The starting design is an antibody Fv set against a DUF222 domain-containing protein from Nocardioidaceae.

Target sequence: MRFTEHEMTVAVAAVAQQAFETLPGFMRRKVGASTWAELPKMDRYRLLSASSKLLIPGLTALPERPTVGATPEFSADEYAEAAETALRERVDRAEPGAWDATSDRKRRKQVEAAAVTLRAAVEAMPHRQDPDALIVPDHL

Starting design: VH: EVQLQQSGAELVKPGASVKLSCTASGFDIIYYSMHWVKQRPEQGLEWIGRIFHLFDNTKYDPKFQGKATITADTSSNTAYLQLSSLTSEDTAVYYCARGSLMDYWGQGTTLTVSS VL: DIVLTQSQKFMSTSVGDRVSVTCKASQNVGSKLAWYQQKPGQSPKALIYSASNRHSGVPDRFTGSGSGTDFTLTISNVQSEDLAEYFCQQTRSFPLTFGGGTKLEIK

Modelled complex:
Amino acid sequence: MRFTEHEMTVAVAAVAQQAFETLPGFMRRKVGASTWAELPKMDRYRLLSASSKLLIPGLTALPERPTVGATPEFSADEYAEAAETALRERVDRAEPGAWDATSDRKRRKQVEAAAVTLRAAVEAMPHRQDPDALIVPDHL
Amino acid sequence: EVQLQQSGAELVKPGASVKLSCTASGFDIIYYSMHWVKQRPEQGLEWIGRIFHLFDNTKYDPKFQGKATITADTSSNTAYLQLSSLTSEDTAVYYCARGSLMDYWGQGTTLTVSS
Amino acid sequence: DIVLTQSQKFMSTSVGDRVSVTCKASQNVGSKLAWYQQKPGQSPKALIYSASNRHSGVPDRFTGSGSGTDFTLTISNVQSEDLAEYFCQQTRSFPLTFGGGTKLEIK
């Protein structure tokens, strides 16, 4: 599905923040920050960048739902399929064929986790107010 | 307070390269696309391209493909425009602007290419 | 590329008048059209986004209208500080493109 730059920015930021704030407290203490606001700028940048690498291909792989005034709705299977597409792209870019070489159990766990992340991203987006307010590029 | 501070005027010879800078304050450039615009007195405004660093995405007008390179350094909150193989046609004022709405512009950098 | 044509390169008006600056797109851009003001010796300043929405701090006398291919920036009750060049810009598709500009002179 095509999203605006603003929609995707809000989604990536929300996912990155959630990823940090759900870490065990000892891991947060290791980086010297207990909240997202306390993270040094470079550490926030790394989390944002990591989140965008999954979310961009995942959000793009969702089917088009031209919803105005509401969050677009997708089934669990649609999220799982988009999540697998995104994971395959990432893994196979580093090493062709590596996704299919991964065990079924490991693939299933990764797809489930990525689908949860992708749903959180869509649910964090601002409601689309006007489809004509989409900013170029529409296909990010 | 949002500001874009551009680097100072440049006088360079044909065939050289130059790297112009645009430093942001009052916002973090990782959350915005950063645009570069060329202005010549009789040619008006020409969009060069933009970088959206968060998405690792850079776009150029085809006319500037190979001439211009847009980069960003989020640690210094700075966007860059590099121009190569300079000719007299590159003599212009260059602006940076924030976001797809271009709601804030830098003060401009004058580049003069002269032999 | 989407070409934006501002057919009037120069306009002259008086304080208190109403003027209209036009912009015609070579293709349908929907509402994805912006207007900028550039005063002599200054950088461009954003006035209007999405055809008709004023940016924060832009006086009410600046009004954008139109959709599709035909767009208008209307300046009512013109003030001496409105001496500037006015550019339209489309944001529908890459490459982003600007109109040739309209220079407004105040008598």

Residues are numbered sequentially along each chain. Heavy Ile30, Tyr31, Leu54 and Phe55 cover a helical face that includes the target's Met8, Thr9, Val12, Tyr45 and Leu48, while heavy Arg50 forms a salt bridge with target Glu5. Light Lys32 and Phe94 rest on the target's C-terminal tail.

All structures here are predicted, and every verdict on binding is computed from their interfaces, not measured. Each design is compared with the best so far, called the reference.

What does heavy p.Asn57Asp do in CDR-H2?

Result: Predicted affinity is lower. Asn57 lies against target Leu140, and with aspartate the complex cannot be placed reliably. A negative charge near the target's C-terminus may be unwelcome, at least in this background.

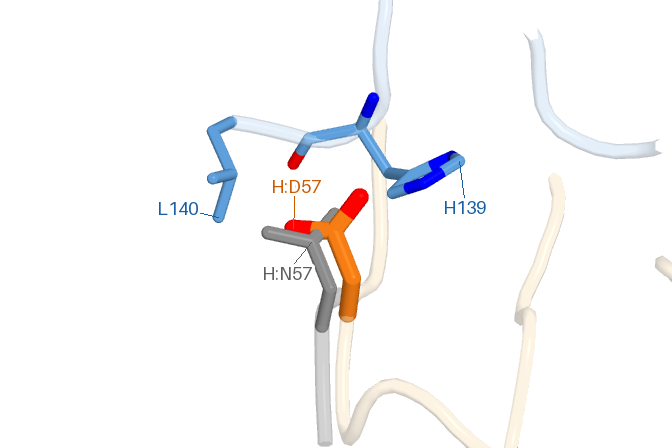
Heavy p.Asn57Asp near target His139 and Leu140, with the old side chain gray, the new one orange and target residues blue. Throughout, dashed lines are the polar contacts of just the one model drawn; a bond that most other predictions lack is treated as absent in the text.

How does light p.Arg92Lys fare in CDR-L3?

Result: It comes out ahead in the prediction and becomes the reference. Arg92 only grazes target Val136, and lysine just brushes Pro137 and Asp138, which explains little. Elsewhere, heavy Asp28 gains a salt bridge with target Lys41, so a small shift in the pose may contribute.

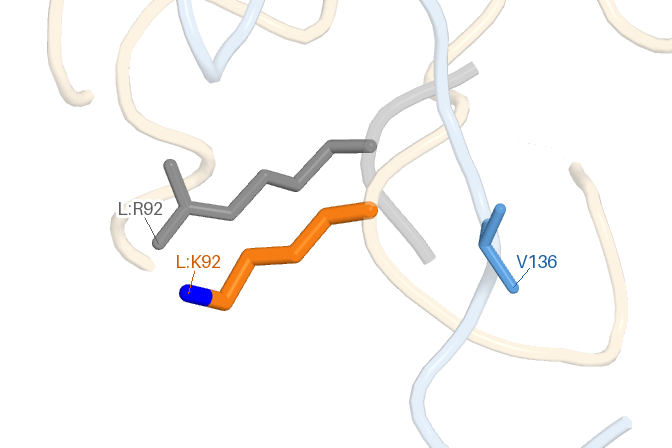
Light p.Arg92Lys beside target Val136.

What follows from heavy p.Phe55Trp in CDR-H2?

Result: The edit is predicted to destabilize the complex severely. Phe55 nestles among target Met8, Ile56 and Leu140, whereas the tryptophan design finds no convincing fit. Both side chains are aromatic, so the larger ring is probably too bulky here.

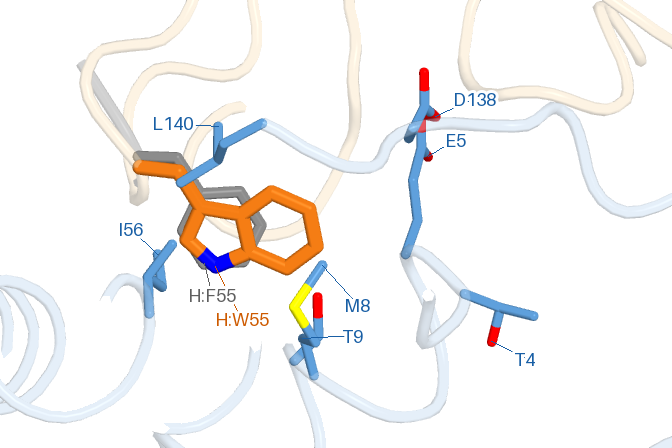
Heavy p.Phe55Trp among target residues including Met8, Ile56 and Leu140.

And heavy p.Tyr31Gln, in CDR-H1?

Result: It is strongly disfavored by the calculation. Tyr31 leans on target Thr9 and Leu48, and with glutamine the binding arrangement becomes uncertain. A flexible, polar side chain likely cannot replace the ring's broad packing surface.

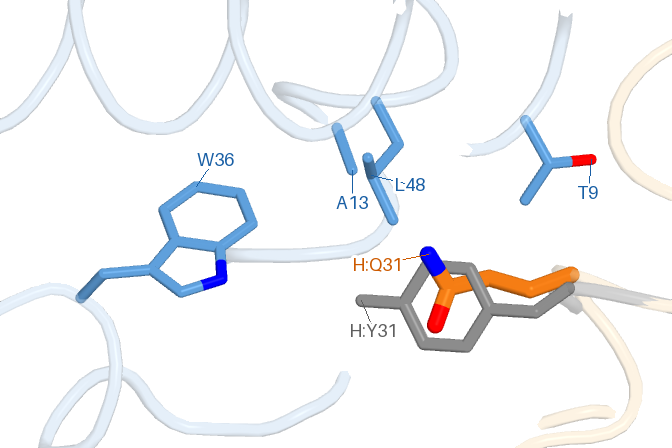
Heavy p.Tyr31Gln with target Thr9, Ala13, Trp36 and Leu48.

What happens with heavy p.Arg50Ala in CDR-H2?

Result: The edit is predicted to be harmless but brings no gain, so Arg50 stays. Alanine gives up the salt bridge to target Glu5 and makes no lasting contact. However, heavy Ser100 and the backbone of heavy Ser33 now hydrogen-bond to Glu5, which may compensate.

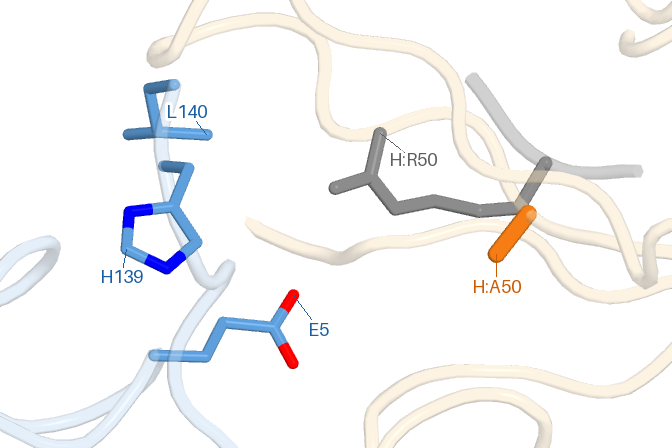
Heavy p.Arg50Ala with target Glu5, His139 and Leu140.

Where does heavy p.Ile30Lys, in CDR-H1, leave the design?

Result: Predicted affinity is much lower. Ile30 sits against target Tyr45 and Leu48, and the lysine design has no dependable placement. Burying a charge against these largely nonpolar side chains is presumably costly.

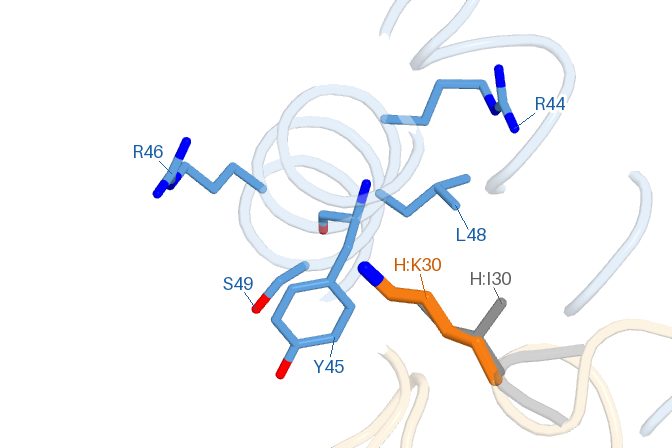
Heavy p.Ile30Lys, overlaid on the reference pose, near target Arg44, Tyr45 and Leu48.

What comes of heavy p.Asp28Glu/p.Asn57Asp, spanning CDR-H1 and CDR-H2?

Result: The pair is predicted to stabilize the complex, and both edits enter the reference. Asp28 pairs with target Lys41, while the longer Glu28 forms a salt bridge with Arg44 and both hydrogen-bonds to and lies against Tyr45. Asp57 keeps asparagine's contact with target Leu140, and heavy Ser75 gains a backbone hydrogen bond to target Lys41.

Glutamate's reach is an appealing explanation, since p.Asn57Asp alone falls behind in the starting design. But p.Asp28Glu is never tested alone, so the credit belongs to the pair.

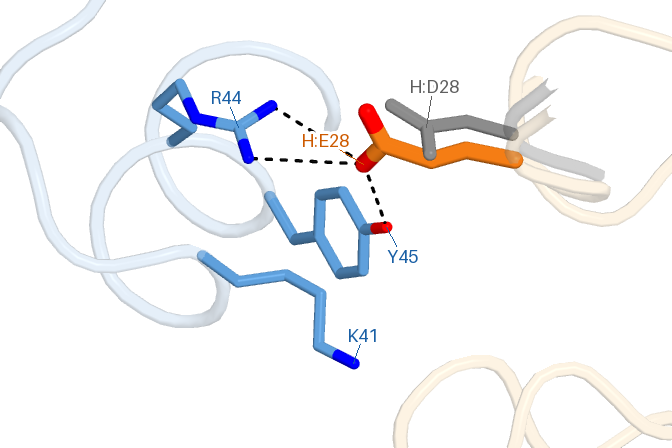
Heavy p.Asp28Glu with target Lys41, Arg44 and Tyr45.

How does the calculation treat heavy p.Leu54Lys in CDR-H2?

Result: This design comes out far behind. Leu54 fits among target Thr9, Val12 and Leu48 and makes a backbone hydrogen bond to Ser52. With lysine no trustworthy complex emerges, probably because this mostly hydrophobic hollow offers a charge no partner.

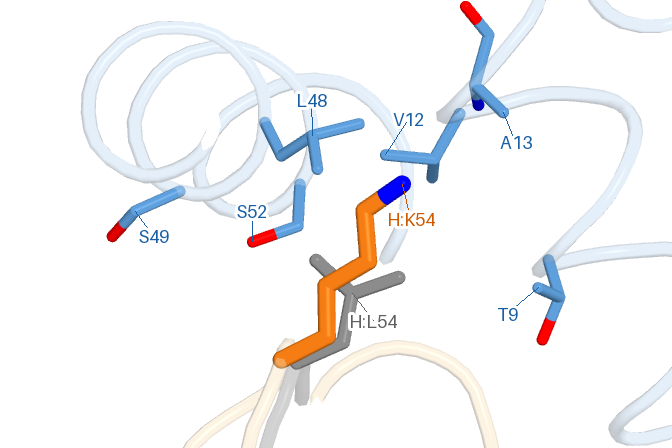
Heavy p.Leu54Lys, overlaid on the reference pose, near target Thr9, Val12, Leu48 and Ser52.

What about an acid in CDR-H1, with heavy p.Ile30Glu?

Result: It is predicted to be very harmful. Ile30 rests on target Tyr45 in the reference, and glutamate leaves the pose unresolved. Since charges of both signs fare badly, the position appears to need a nonpolar side chain.

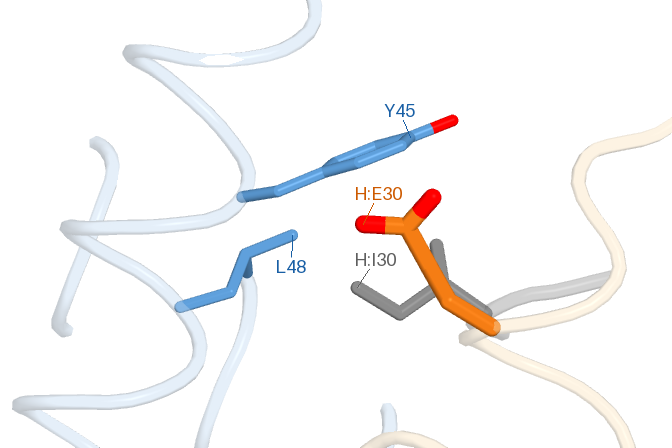
Heavy p.Ile30Glu, overlaid on the reference pose, beside target Tyr45 and Leu48.

What if the edits span both chains, as in heavy p.Ile30Glu/light p.Tyr49Pro?

Result: The combination is heavily disfavored by the calculation. Heavy Ile30 contacts target Tyr45, and light Tyr49, a framework residue, skims target Leu134. The edited Fv cannot be positioned with confidence. Because p.Ile30Glu alone causes a large predicted loss, the proline's own effect is unknown.

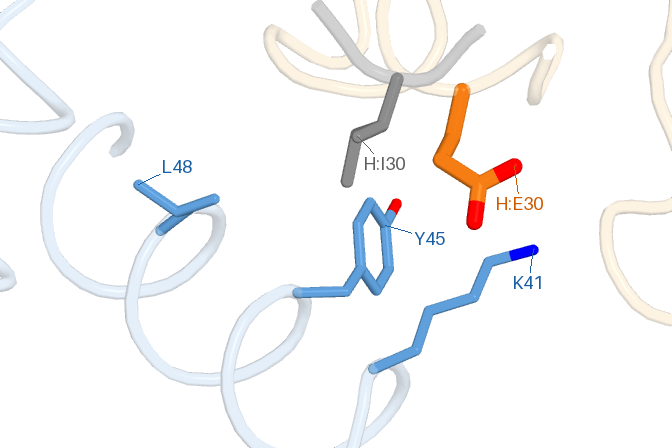
Heavy p.Ile30Glu with target Lys41, Tyr45 and Leu48.

How does heavy p.Tyr31Met/p.Ser33Asp play out in CDR-H1?

Result: Predicted affinity is far lower. In the reference, Tyr31 covers target Thr9 and Leu48, and Ser33 hydrogen-bonds to Glu5. The new design yields no credible arrangement. Methionine lacks the flat ring and aspartate could repel Glu5, so either or both may be responsible.

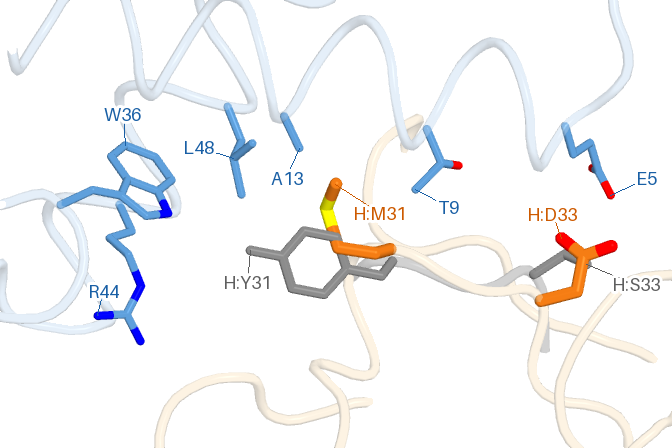
Heavy p.Tyr31Met/p.Ser33Asp with target residues including Glu5, Thr9 and Leu48.

What is the effect of light p.Phe94Asn in CDR-L3?

Result: It comes out about level in the prediction, and Phe94 is kept. The ring lies against target Pro137, while asparagine makes no consistent contact. This packing on the tail apparently contributes little.

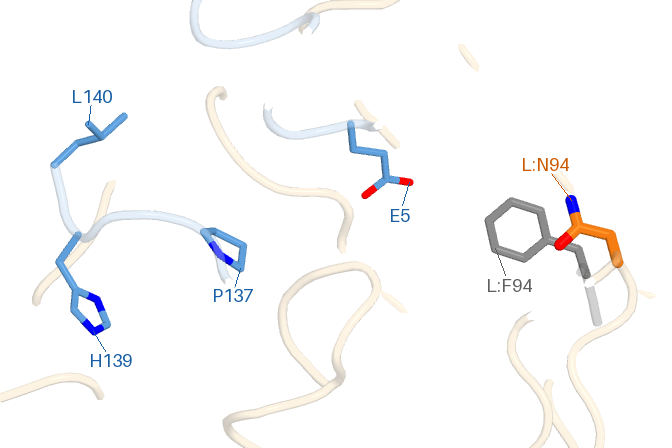
Light p.Phe94Asn with target Glu5, Pro137, His139 and Leu140.

And in CDR-H3, what does heavy p.Ser100His do?

Result: It is predicted to destabilize the complex greatly. Ser100 only just reaches target Glu5, yet with histidine the pose is in doubt. So faint a contact hardly explains the loss, though the ring may need more room than the site offers.

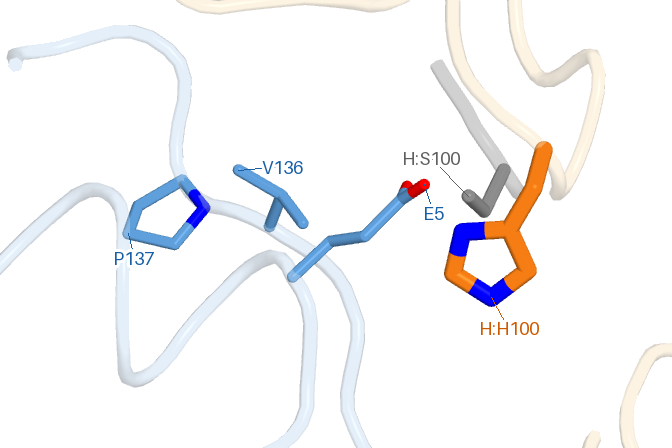
Heavy p.Ser100His with target Glu5, Val136 and Pro137.

How does heavy p.Glu28Gly fare in CDR-H1?

Result: The design falls far behind in the prediction, with no well-defined binding mode. Glycine has no side chain to reproduce the salt bridge to target Arg44 or the hydrogen bond and packing with Tyr45. Losing these, and perhaps loosening the loop, is the likely cause.

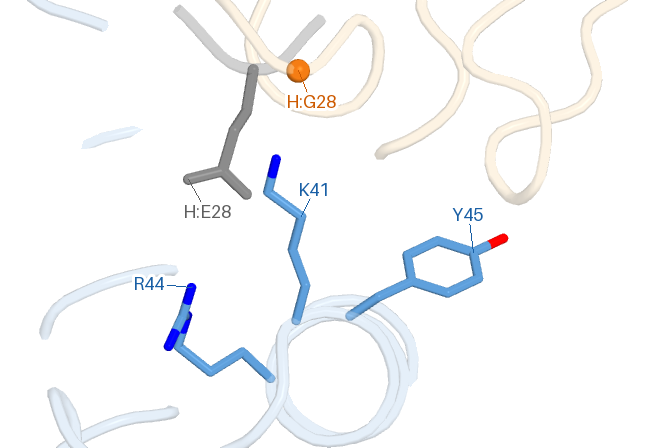
Heavy p.Glu28Gly with target Lys41, Arg44 and Tyr45.

What follows from light p.Lys32Ala in CDR-L1?

Result: The edit is predicted to be helpful and joins the reference. Lys32 presses on target Ile135, whereas alanine merely brushes Asp132. No new interaction accounts for the gain, but removing a long, charged side chain may let the tail settle more comfortably.

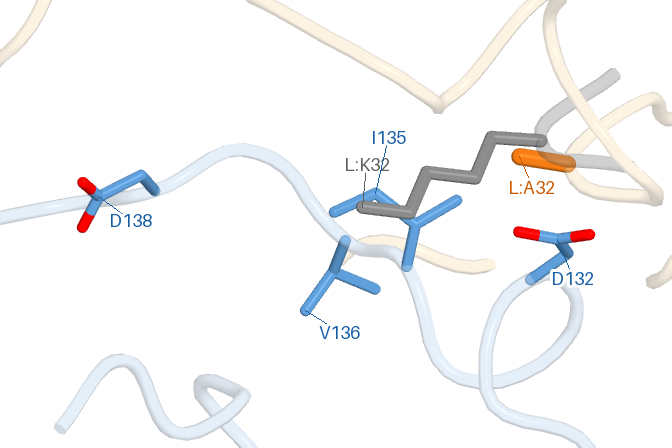
Light p.Lys32Ala with target Asp132, Ile135, Val136 and Asp138.

What does heavy p.Glu28Ile/light p.Phe94Pro do across CDR-H1 and CDR-L3?

Result: Predicted affinity is much lower, and no reliable complex is found. The edits remove heavy Glu28, which engages target Arg44 and Tyr45, and light Phe94, which touches Pro137. The earlier glycine and asparagine designs point toward the lost glutamate, but proline could also distort its loop, and the effects cannot be separated.

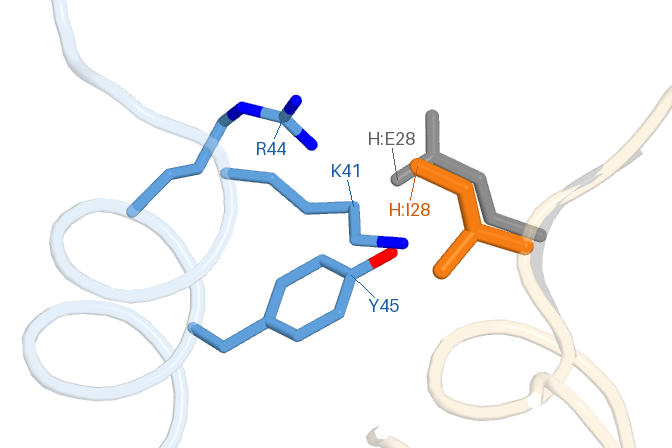
Heavy p.Glu28Ile, overlaid on the reference pose, with target Lys41, Arg44 and Tyr45.

The best design overall carries heavy p.Asp28Glu/p.Asn57Asp and light p.Lys32Ala/p.Arg92Lys. It comes out far ahead of the start in the prediction, although its modelled interface is only moderately certain.

Final design: VH: EVQLQQSGAELVKPGASVKLSCTASGFEIIYYSMHWVKQRPEQGLEWIGRIFHLFDDTKYDPKFQGKATITADTSSNTAYLQLSSLTSEDTAVYYCARGSLMDYWGQGTTLTVSS VL: DIVLTQSQKFMSTSVGDRVSVTCKASQNVGSALAWYQQKPGQSPKALIYSASNRHSGVPDRFTGSGSGTDFTLTISNVQSEDLAEYFCQQTKSFPLTFGGGTKLEIK

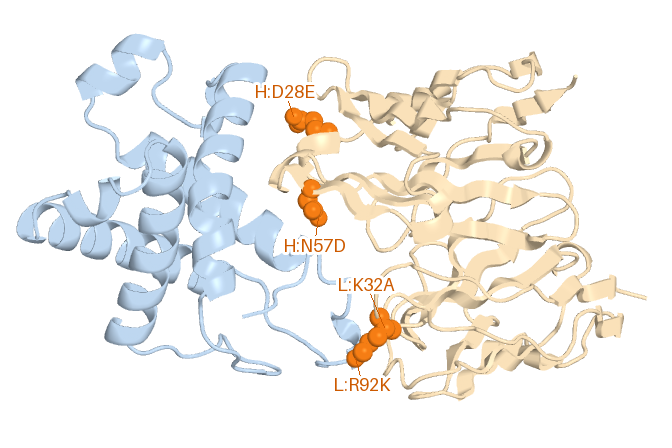
The whole final complex, with the target pale blue, the binder pale orange and side chains that differ from the start as orange spheres.

What, then, does this target want from a binder? The predictions favor close nonpolar packing on its helical face: heavy Ile30 on target Tyr45 and Leu48, Tyr31 on Thr9 and Leu48, Leu54 among Thr9, Val12 and Leu48, and Phe55 on Met8 and Ile56. At the edge, they favor an acid at heavy 28, with glutamate reaching target Arg44 and Tyr45.

Near target Glu5, small serines at heavy 33 and 100 appear suitable, and the heavy Arg50 salt bridge seems replaceable. Along the tail, the calculation prefers alanine at light 32 and lysine at light 92, and gains little from the ring at light 94.

The predictions argue against a charge at heavy 30, lysine at heavy 54, extra bulk at heavy 55 or 100, and giving up the ring at heavy 31 or the acid at heavy 28.